# Fitting a minibinder to the helices of a MarR regulator

A surface that mixes oily and charged side chains asks two things of a binder. The oily groups need to be covered closely enough to exclude water, while any polar group buried along the way needs a partner to replace the water it loses. The target here, a MarR family DNA-binding transcriptional regulator from Bacillaceae, poses this problem across a mostly helical site where leucines and phenylalanines lie among acidic and basic residues.

Target sequence: MDKKELLRAVDESLFDLSLCVEEEFGAHFHEIPDRYRFVLLMVSRYSTLYVRDVAELLHASRSSVSQLLSKMEAEEYIVRELDPNERRQTFVKLGRAGKAALEAMRETRNRISAKYLRQLSHEDLEDFYRIANNLKTIVKEEQEAYTSHTCEREIEYNN

Starting minibinder, 92 residues long: MFFDFEFLFRLSFIFVKKLSKKELDEFIDMIRENVPPEKSKDIIRLARKLRDTDISSEELFYLLMMIFHGLRKAGVSNDKLREFRRFLTEKR

In silico complex, binder last:
Amino acid sequence: MDKKELLRAVDESLFDLSLCVEEEFGAHFHEIPDRYRFVLLMVSRYSTLYVRDVAELLHASRSSVSQLLSKMEAEEYIVRELDPNERRQTFVKLGRAGKAALEAMRETRNRISAKYLRQLSHEDLEDFYRIANNLKTIVKEEQEAYTSHTCEREIEYNN
Amino acid sequence: MFFDFEFLFRLSFIFVKKLSKKELDEFIDMIRENVPPEKSKDIIRLARKLRDTDISSEELFYLLMMIFHGLRKAGVSNDKLREFRRFLTEKR
Repeated sequence: MDKKELLRAVDESLFDLSLCVEEEFGAHFHEIPDRYRFVLLMVSRYSTLYVRDVAELLHASRSSVSQLLSKMEAEEYIVRELDPNERRQTFVKLGRAGKAALEAMRETRNRISAKYLRQLSHEDLEDFYRIANNLKTIVKEEQEAYTSHTCEREIEYNN
Repeated sequence: MFFDFEFLFRLSFIFVKKLSKKELDEFIDMIRENVPPEKSKDIIRLARKLRDTDISSEELFYLLMMIFHGLRKAGVSNDKLREFRRFLTEKR
């Protein structure tokens, strides 16, 4: 199997794994509606999130998103605040229930991960650790090379 | 960390391809064949956005997540979900 074929096989295996993980997560975590989960993931990932960004990322109408966010805010999953620097823009931030829900989701994810990782043989777990560390090193070296010495890649992004 | 669904899902679409108009029509046909008509409308609406020329990588990630979430909620089997993913990532 050449390297391209192997990369595709790895890619397919990771997809299969993602399906299994999501299925188990859904089976063990029913505390909030799925659309709430997507919004909370967005709020947790982006330091600045506007109502318009939620509509764009959810690929949904403004009226549908407004209705969703109003329900979420009434249930304290989020808070909407006017941007003092952009009068027509409204921030979406975590509310008290949103913070609790993200923590519960993280705990559920960690529990599922631990459940399956402990079932690997000692040899497989050693290989996984080695591969993860190799990838970490590759990423760190690429980032250091990019930021220090690579003008050609900056030209591609064209500021 | 290791079994972070978002991370695994992103990695499983590294090789996502731009669909031609013909390929998009075939993908939509696959959706219609596997999803009851009452549930397919929203999924098809999302699928049509796969040809958008200005879609960012984050917009594409959430688009794919919602398409596959919709397929799963409509009862599409894991074997069929693999076929859907393969269609979006395989060069034919």

Nothing here is measured: the structures are computed, and every effect on binding reflects how a structure prediction model judges the interface. Each design is made from the best design so far and compared with it, and its mutations carry forward only if it comes out ahead.

## The two ends of the binder and the middle of its face

The first design changes binder Arg10 to Lys and Arg86 to Gly. Arg10, in helix 1, sits near the similarly charged target Arg45, while Arg86, in helix 5, forms a salt bridge with target Glu12. Predicted binding is about the same, and the starting design stays. Lys10 still faces Arg45 with a positive charge, and Gly86 makes no lasting contact. The lost salt bridge seems to be worth little, as is often true of ion pairs that compete with water.

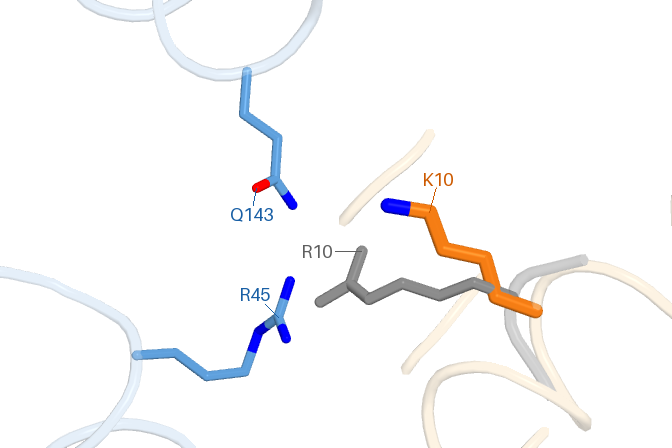
Binder Arg10 to Lys near target Arg45 and Gln143, with the old side chain in gray, the new one in orange and target residues in blue. Each close-up shows one of several predicted models, with close polar atoms joined by dashes; the text goes by what most predictions agree on, which may be fewer bonds.

Next come binder Phe3 to Tyr and Met66 to Ser. Phe3, in the opening loop, nestles among target Leu17, Val21, Ser113, Tyr116 and Leu117, with a backbone hydrogen bond to Ser113. Met66, in helix 4, lies against target Phe38, Leu58 and His59. Together the mutations are predicted to weaken binding greatly, and both are dropped. The model cannot place this binder with confidence, so there are no new contacts to read. A hydroxyl in an oily pocket or a gap left by the small serine could each be responsible.

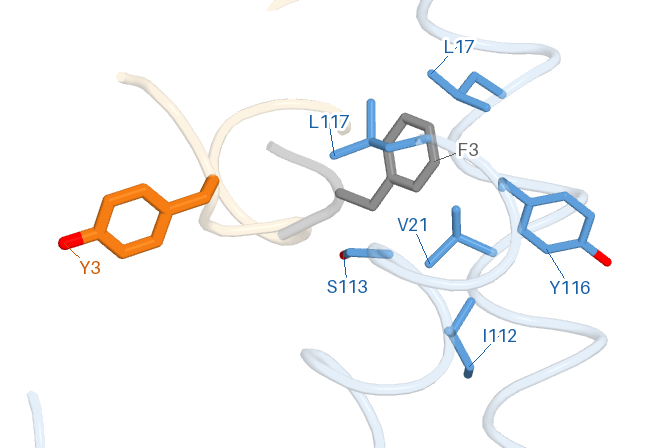
Binder Phe3 to Tyr, overlaid on the earlier design's pose, among target Leu17, Val21, Ile112, Ser113, Tyr116 and Leu117.

Changing binder Phe3 to Trp, on its own, puts a larger ring into that same pocket. The model finds the design about as likely to bind, so Phe3 remains. Trp3 keeps target Val21, Ser113 and Leu117, along with the backbone hydrogen bond, but gives up Leu17 and Tyr116. The pocket appears to tolerate the extra bulk without rewarding it.

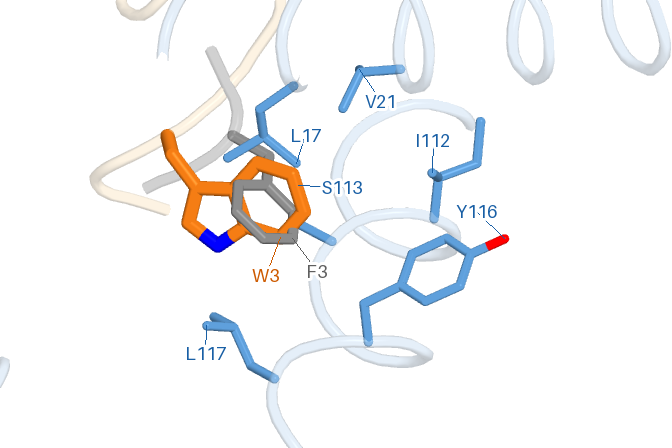
Binder Phe3 to Trp among target Leu17, Val21, Ile112, Ser113, Tyr116 and Leu117.

## Around target His59 and Phe15

Binder Lys49, in helix 3, rests against His59 in a target loop. Mutating Lys49 to Gln leaves predicted binding essentially unchanged, and the lysine stays. Gln49 keeps the contact and adds a hydrogen bond to the histidine. That bond may simply replace ones that both groups could make with water.

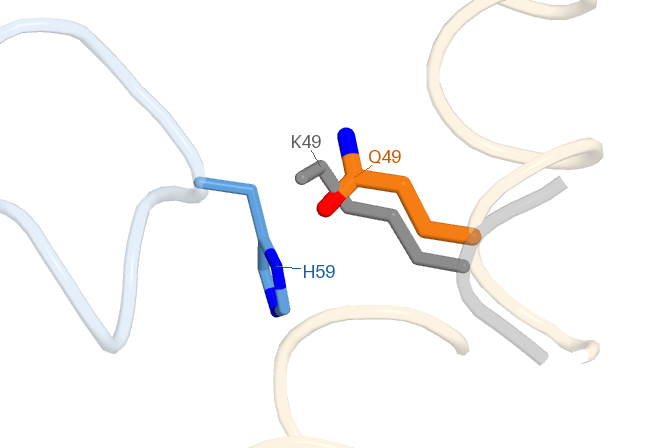
Binder Lys49 to Gln beside target His59.

In helix 4, binder Phe68 to Ile replaces a ring that touches target Phe15 with a branched side chain. The design is no more or less likely to bind, by the model, and is set aside. Ile68 still reaches target Phe15, suggesting that this contact does not require a ring. Elsewhere, binder Met65 picks up target Leu41, and binder Leu46 slips away from target His59.

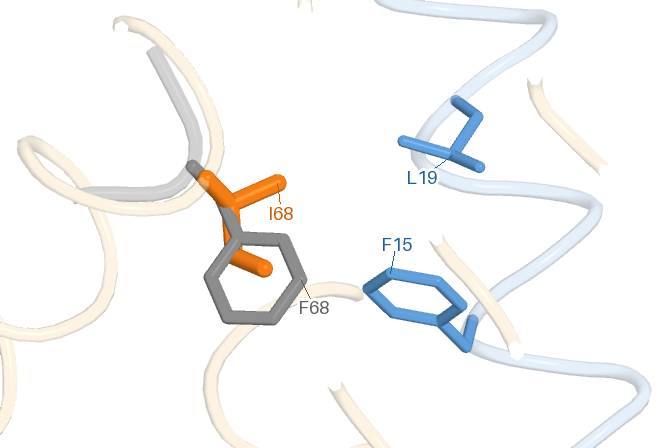
Binder Phe68 to Ile next to target Phe15 and Leu19.

## Near the target's glutamates

Another design pairs binder Phe5 to Tyr with Glu59 to Gln. Phe5, in helix 1, lies on target Ser18 and Glu22. Glu59, in helix 4, makes a backbone hydrogen bond to target His59 and holds its negative charge close to target Glu56. The pair is predicted to strengthen binding, and this becomes the best design so far.

Tyr5 keeps the same neighbors, and Gln59 keeps the hydrogen bond without the charge, although binder Leu46 loosens from target His59. Relief of repulsion is a plausible explanation, and a tyrosine hydroxyl may also suit its polar surroundings. Because the mutations arrive together, neither can claim the gain.

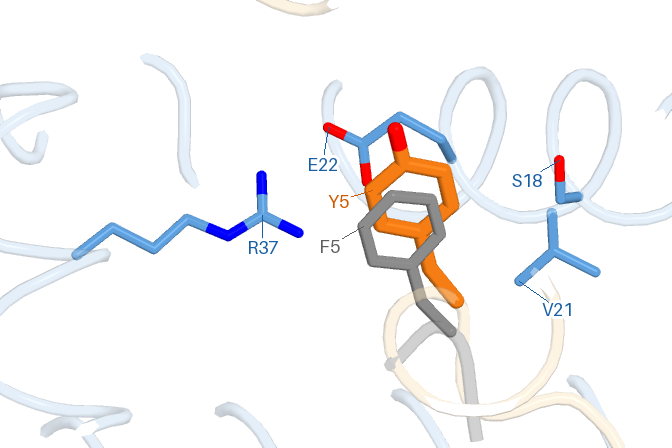
Binder Phe5 to Tyr with target Ser18, Val21, Glu22 and Arg37.

In this background, binder Arg86 pairs with target Glu12 but also lies near the positive target Arg8. Changing Arg86 to Lys makes no clear difference to predicted binding, so the arginine stays. Lys86 finds no stable partner. Attraction and repulsion may roughly cancel here, which would also fit the earlier glycine.

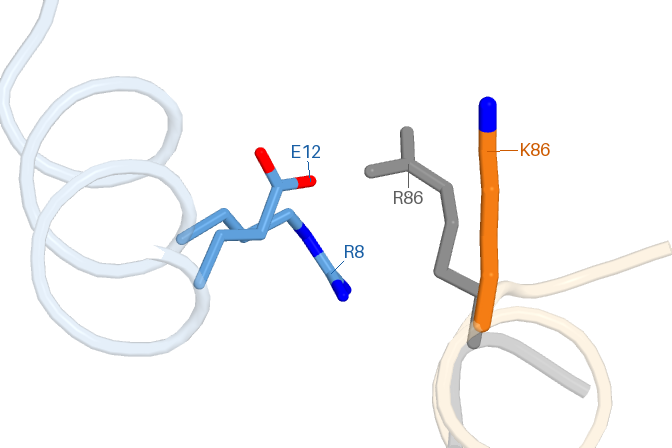
Binder Arg86 to Lys near target Arg8 and Glu12.

## The patch between target Phe38 and Leu58

Binder Leu46 to Phe and Met66 to Leu are tried together. Leu46, in helix 3, only grazes target Leu58 and His59, while Met66 contacts both of them and target Phe38. Modelled binding holds level, and neither mutation is kept. Phe46 now leans on His59, while Leu66 keeps Phe38 and Leu58 but loses the histidine. The design may just trade one contact for another.

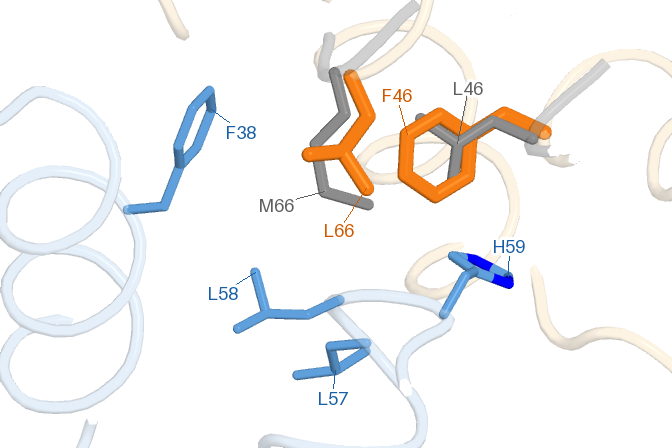
Binder Met66 to Leu and Leu46 to Phe with target Phe38, Leu57, Leu58 and His59.

Binder Met66 to Gln offers the same patch a side chain of similar length with a polar tip. By the model, this design is more likely to bind, and Gln66 carries forward. It still lies against target Phe38 and Leu58, and although it leaves His59, it adds a hydrogen bond to the backbone of Leu58. The likely advantage is reach combined with polarity: a leucine side chain cannot make that bond, and serine is probably too short.

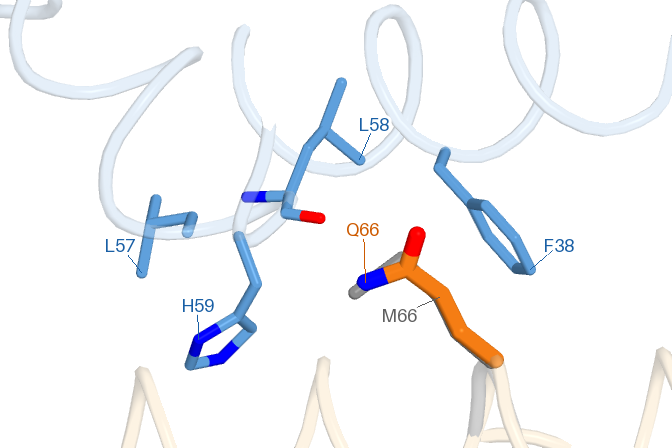
Binder Met66 to Gln with target Phe38, Leu57, Leu58 and His59.

## Along the target helix from Asp11 to Glu22

Binder Arg85, in helix 5, forms a salt bridge with target Asp11 and stretches across target Glu12 and Phe15. Mutating Arg85 to Leu is predicted to weaken binding sharply, and the design is discarded. Leu85 touches only target Phe15, and the whole binder shifts. Binder Phe3 moves from target Val21, Ser113 and Tyr116 to Leu14 and Phe128, while binder Lys49 gains a hydrogen bond to the backbone of target His59. A purely oily side chain probably leaves the acidic patch short of a partner that helps to position the binder.

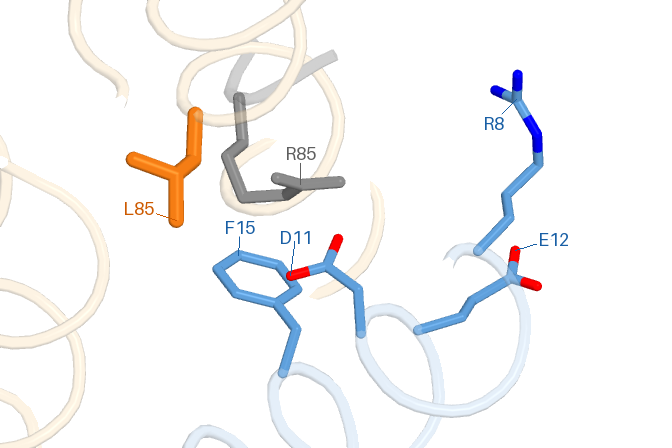
Binder Arg85 to Leu facing target Arg8, Asp11, Glu12 and Phe15.

Binder Phe3 to Trp now returns in the updated background, where the phenylalanine touches target Leu17, Val21, Ser113 and Tyr116. Again the prediction hardly moves, and Phe3 stays. Trp3 settles against target Ser113, Leu117 and Phe128. Meanwhile, binder Tyr62 loses target Leu41, and binder Arg72 loses its salt bridge to target Glu22. The pocket seems able to hold a large ring in more than one way.

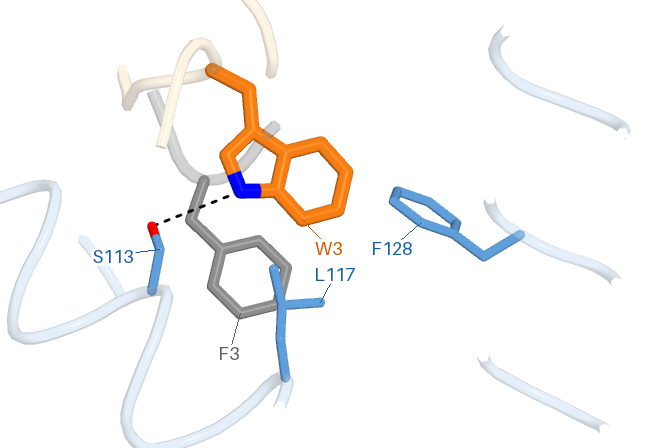
Binder Phe3 to Trp, with the old binder overlaid on the new pose, beside target Ser113, Leu117 and Phe128.

In helix 1, binder Leu8 covers target Leu17, Ser18 and Val21. With Leu8 to Thr, the model finds binding less likely, so the leucine is retained. Thr8 reaches Leu17 and Ser18 but falls short of Val21. Farther off, binder Arg82 gains target Leu19, while binder Tyr62 and Leu81 lose target Leu41 and Phe15, respectively. Threonine is smaller, more polar and less comfortable in a helix, and any of these could contribute.

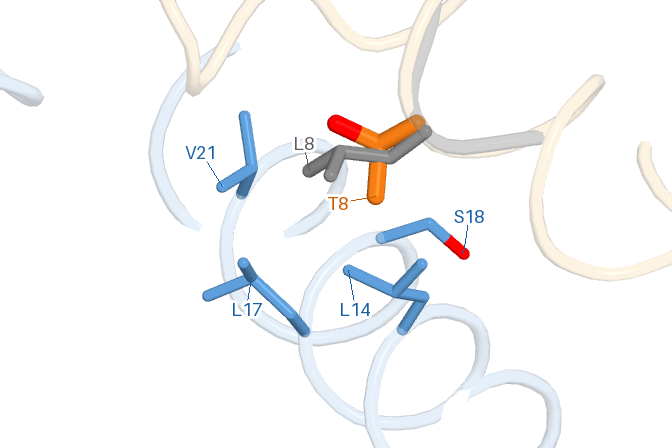
Binder Leu8 to Thr against target Leu14, Leu17, Ser18 and Val21.

## The surface around target Met42

Binder Tyr62 to Phe removes the hydroxyl from a helix 4 ring surrounded by target Leu41, Met42, Tyr46 and Leu57. The mutation is predicted to strengthen binding and joins the best design so far. Phe62 has the same neighbors, and binder Gln66 gains a hydrogen bond to the backbone of target Leu57. This largely nonpolar patch probably favors a ring with no hydroxyl to strip of water.

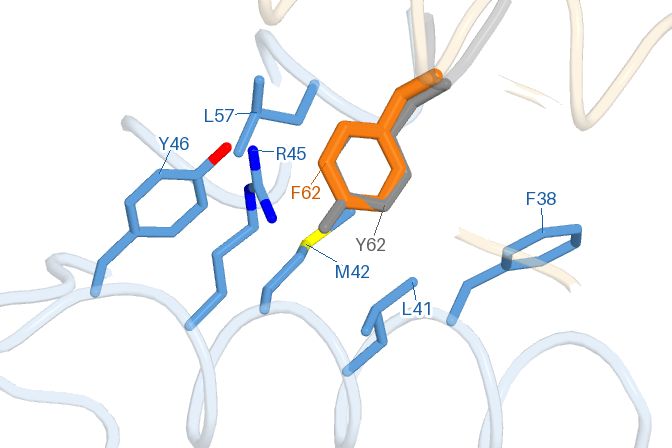
Binder Tyr62 to Phe among target Phe38, Leu41, Met42, Arg45, Tyr46 and Leu57.

## Target Asp11 and the His59 loop

Binder Arg85 to His revisits the residue that pairs with target Asp11 and covers target Glu12 and Phe15. Expected binding is about the same, and arginine remains. His85 keeps those neighbors, with a hydrogen bond to Asp11 in place of the salt bridge. Set beside the leucine result, this suggests that polar character and coverage of the patch matter more than a full positive charge.

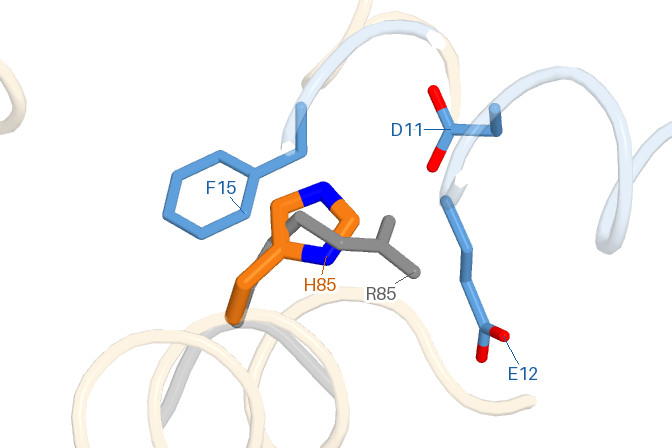
Binder Arg85 to His facing target Asp11, Glu12 and Phe15.

Two binder loop residues change together, Ile14 to Gln and Lys91 to Pro. Ile14 only brushes target Asp11, and Lys91 has no consistent contact. The model rates the result as more likely to bind, and both mutations are kept. Gln14 hydrogen bonds to Asp11 and Pro91 rests against target Arg8, while binder Arg85 loses its salt bridge to Asp11. An amide should suit an aspartate better than a hydrocarbon does, and proline may steady the binder's tail, but their contributions cannot be separated.

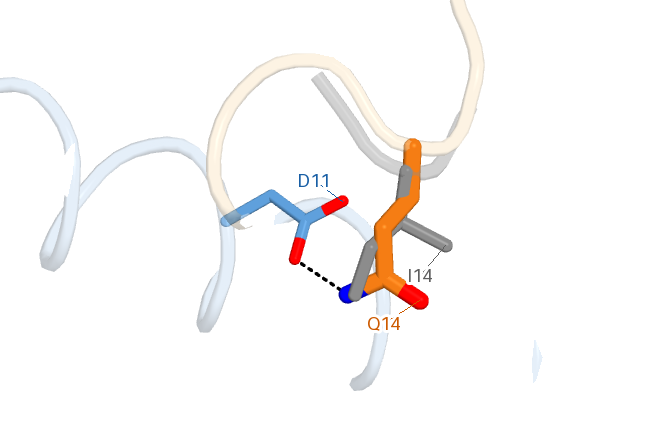
Binder Ile14 to Gln beside target Asp11.

Back in helix 4, a design combines binder Gln59 to Tyr with Met65 to Phe. Gln59 makes a backbone hydrogen bond to target His59, and Met65 touches target Phe38. Binding is predicted to be much weaker, and neither mutation is adopted. Tyr59 lies against target Glu56 and His59 without the hydrogen bond, Phe65 still meets Phe38, and binder Gln66 loses its bond to the backbone of target Leu58. One or both rings may keep the helix from seating closely against the target loop.

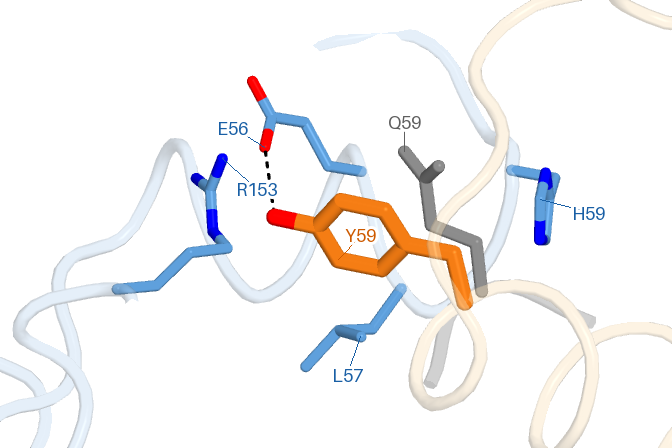
Binder Gln59 to Tyr with target Glu56, Leu57, His59 and Arg153.

## The whole interface

The best design overall carries Phe5 to Tyr, Ile14 to Gln, Glu59 to Gln, Tyr62 to Phe, Met66 to Gln and Lys91 to Pro. The model is confident in its interface and finds it far more likely to bind than the starting design.

Final sequence: MFFDYEFLFRLSFQFVKKLSKKELDEFIDMIRENVPPEKSKDIIRLARKLRDTDISSEQLFFLLMQIFHGLRKAGVSNDKLREFRRFLTEPR

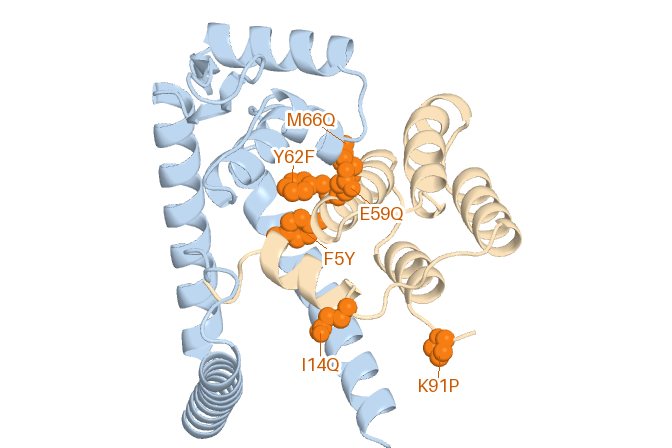
The final complex, with the target in pale blue, the binder in pale orange and side chains that differ from the start as orange spheres.

The predictions favor nonpolar side chains that fully cover the target's oily patches. On the binder, that means Phe or Trp at position 3, leucine over threonine at 8, and phenylalanine over tyrosine at 62. Either Phe or Ile serves at 68, against target Phe15.

Beside those patches, they favor polar groups with enough reach. Binder Gln66 bonds to the backbone of target Leu57 and Leu58, and Arg or His at binder position 85 suits the acidic surface around target Asp11. Binder Gln59 with Tyr5, and Gln14 with Pro91, are also favored, though only as pairs. The salt bridge from binder position 86 and an extra hydrogen bond from 49 appear to add little.

By the same predictions, a binder should avoid leucine at 85, a short polar residue at 8 and possibly a negative charge beside target Glu56. The combinations of binder Tyr3 with Ser66 and Tyr59 with Phe65 are strongly disfavored. What the model prefers on this target is close nonpolar packing, bordered by hydrogen-bonding side chains that need not carry a charge.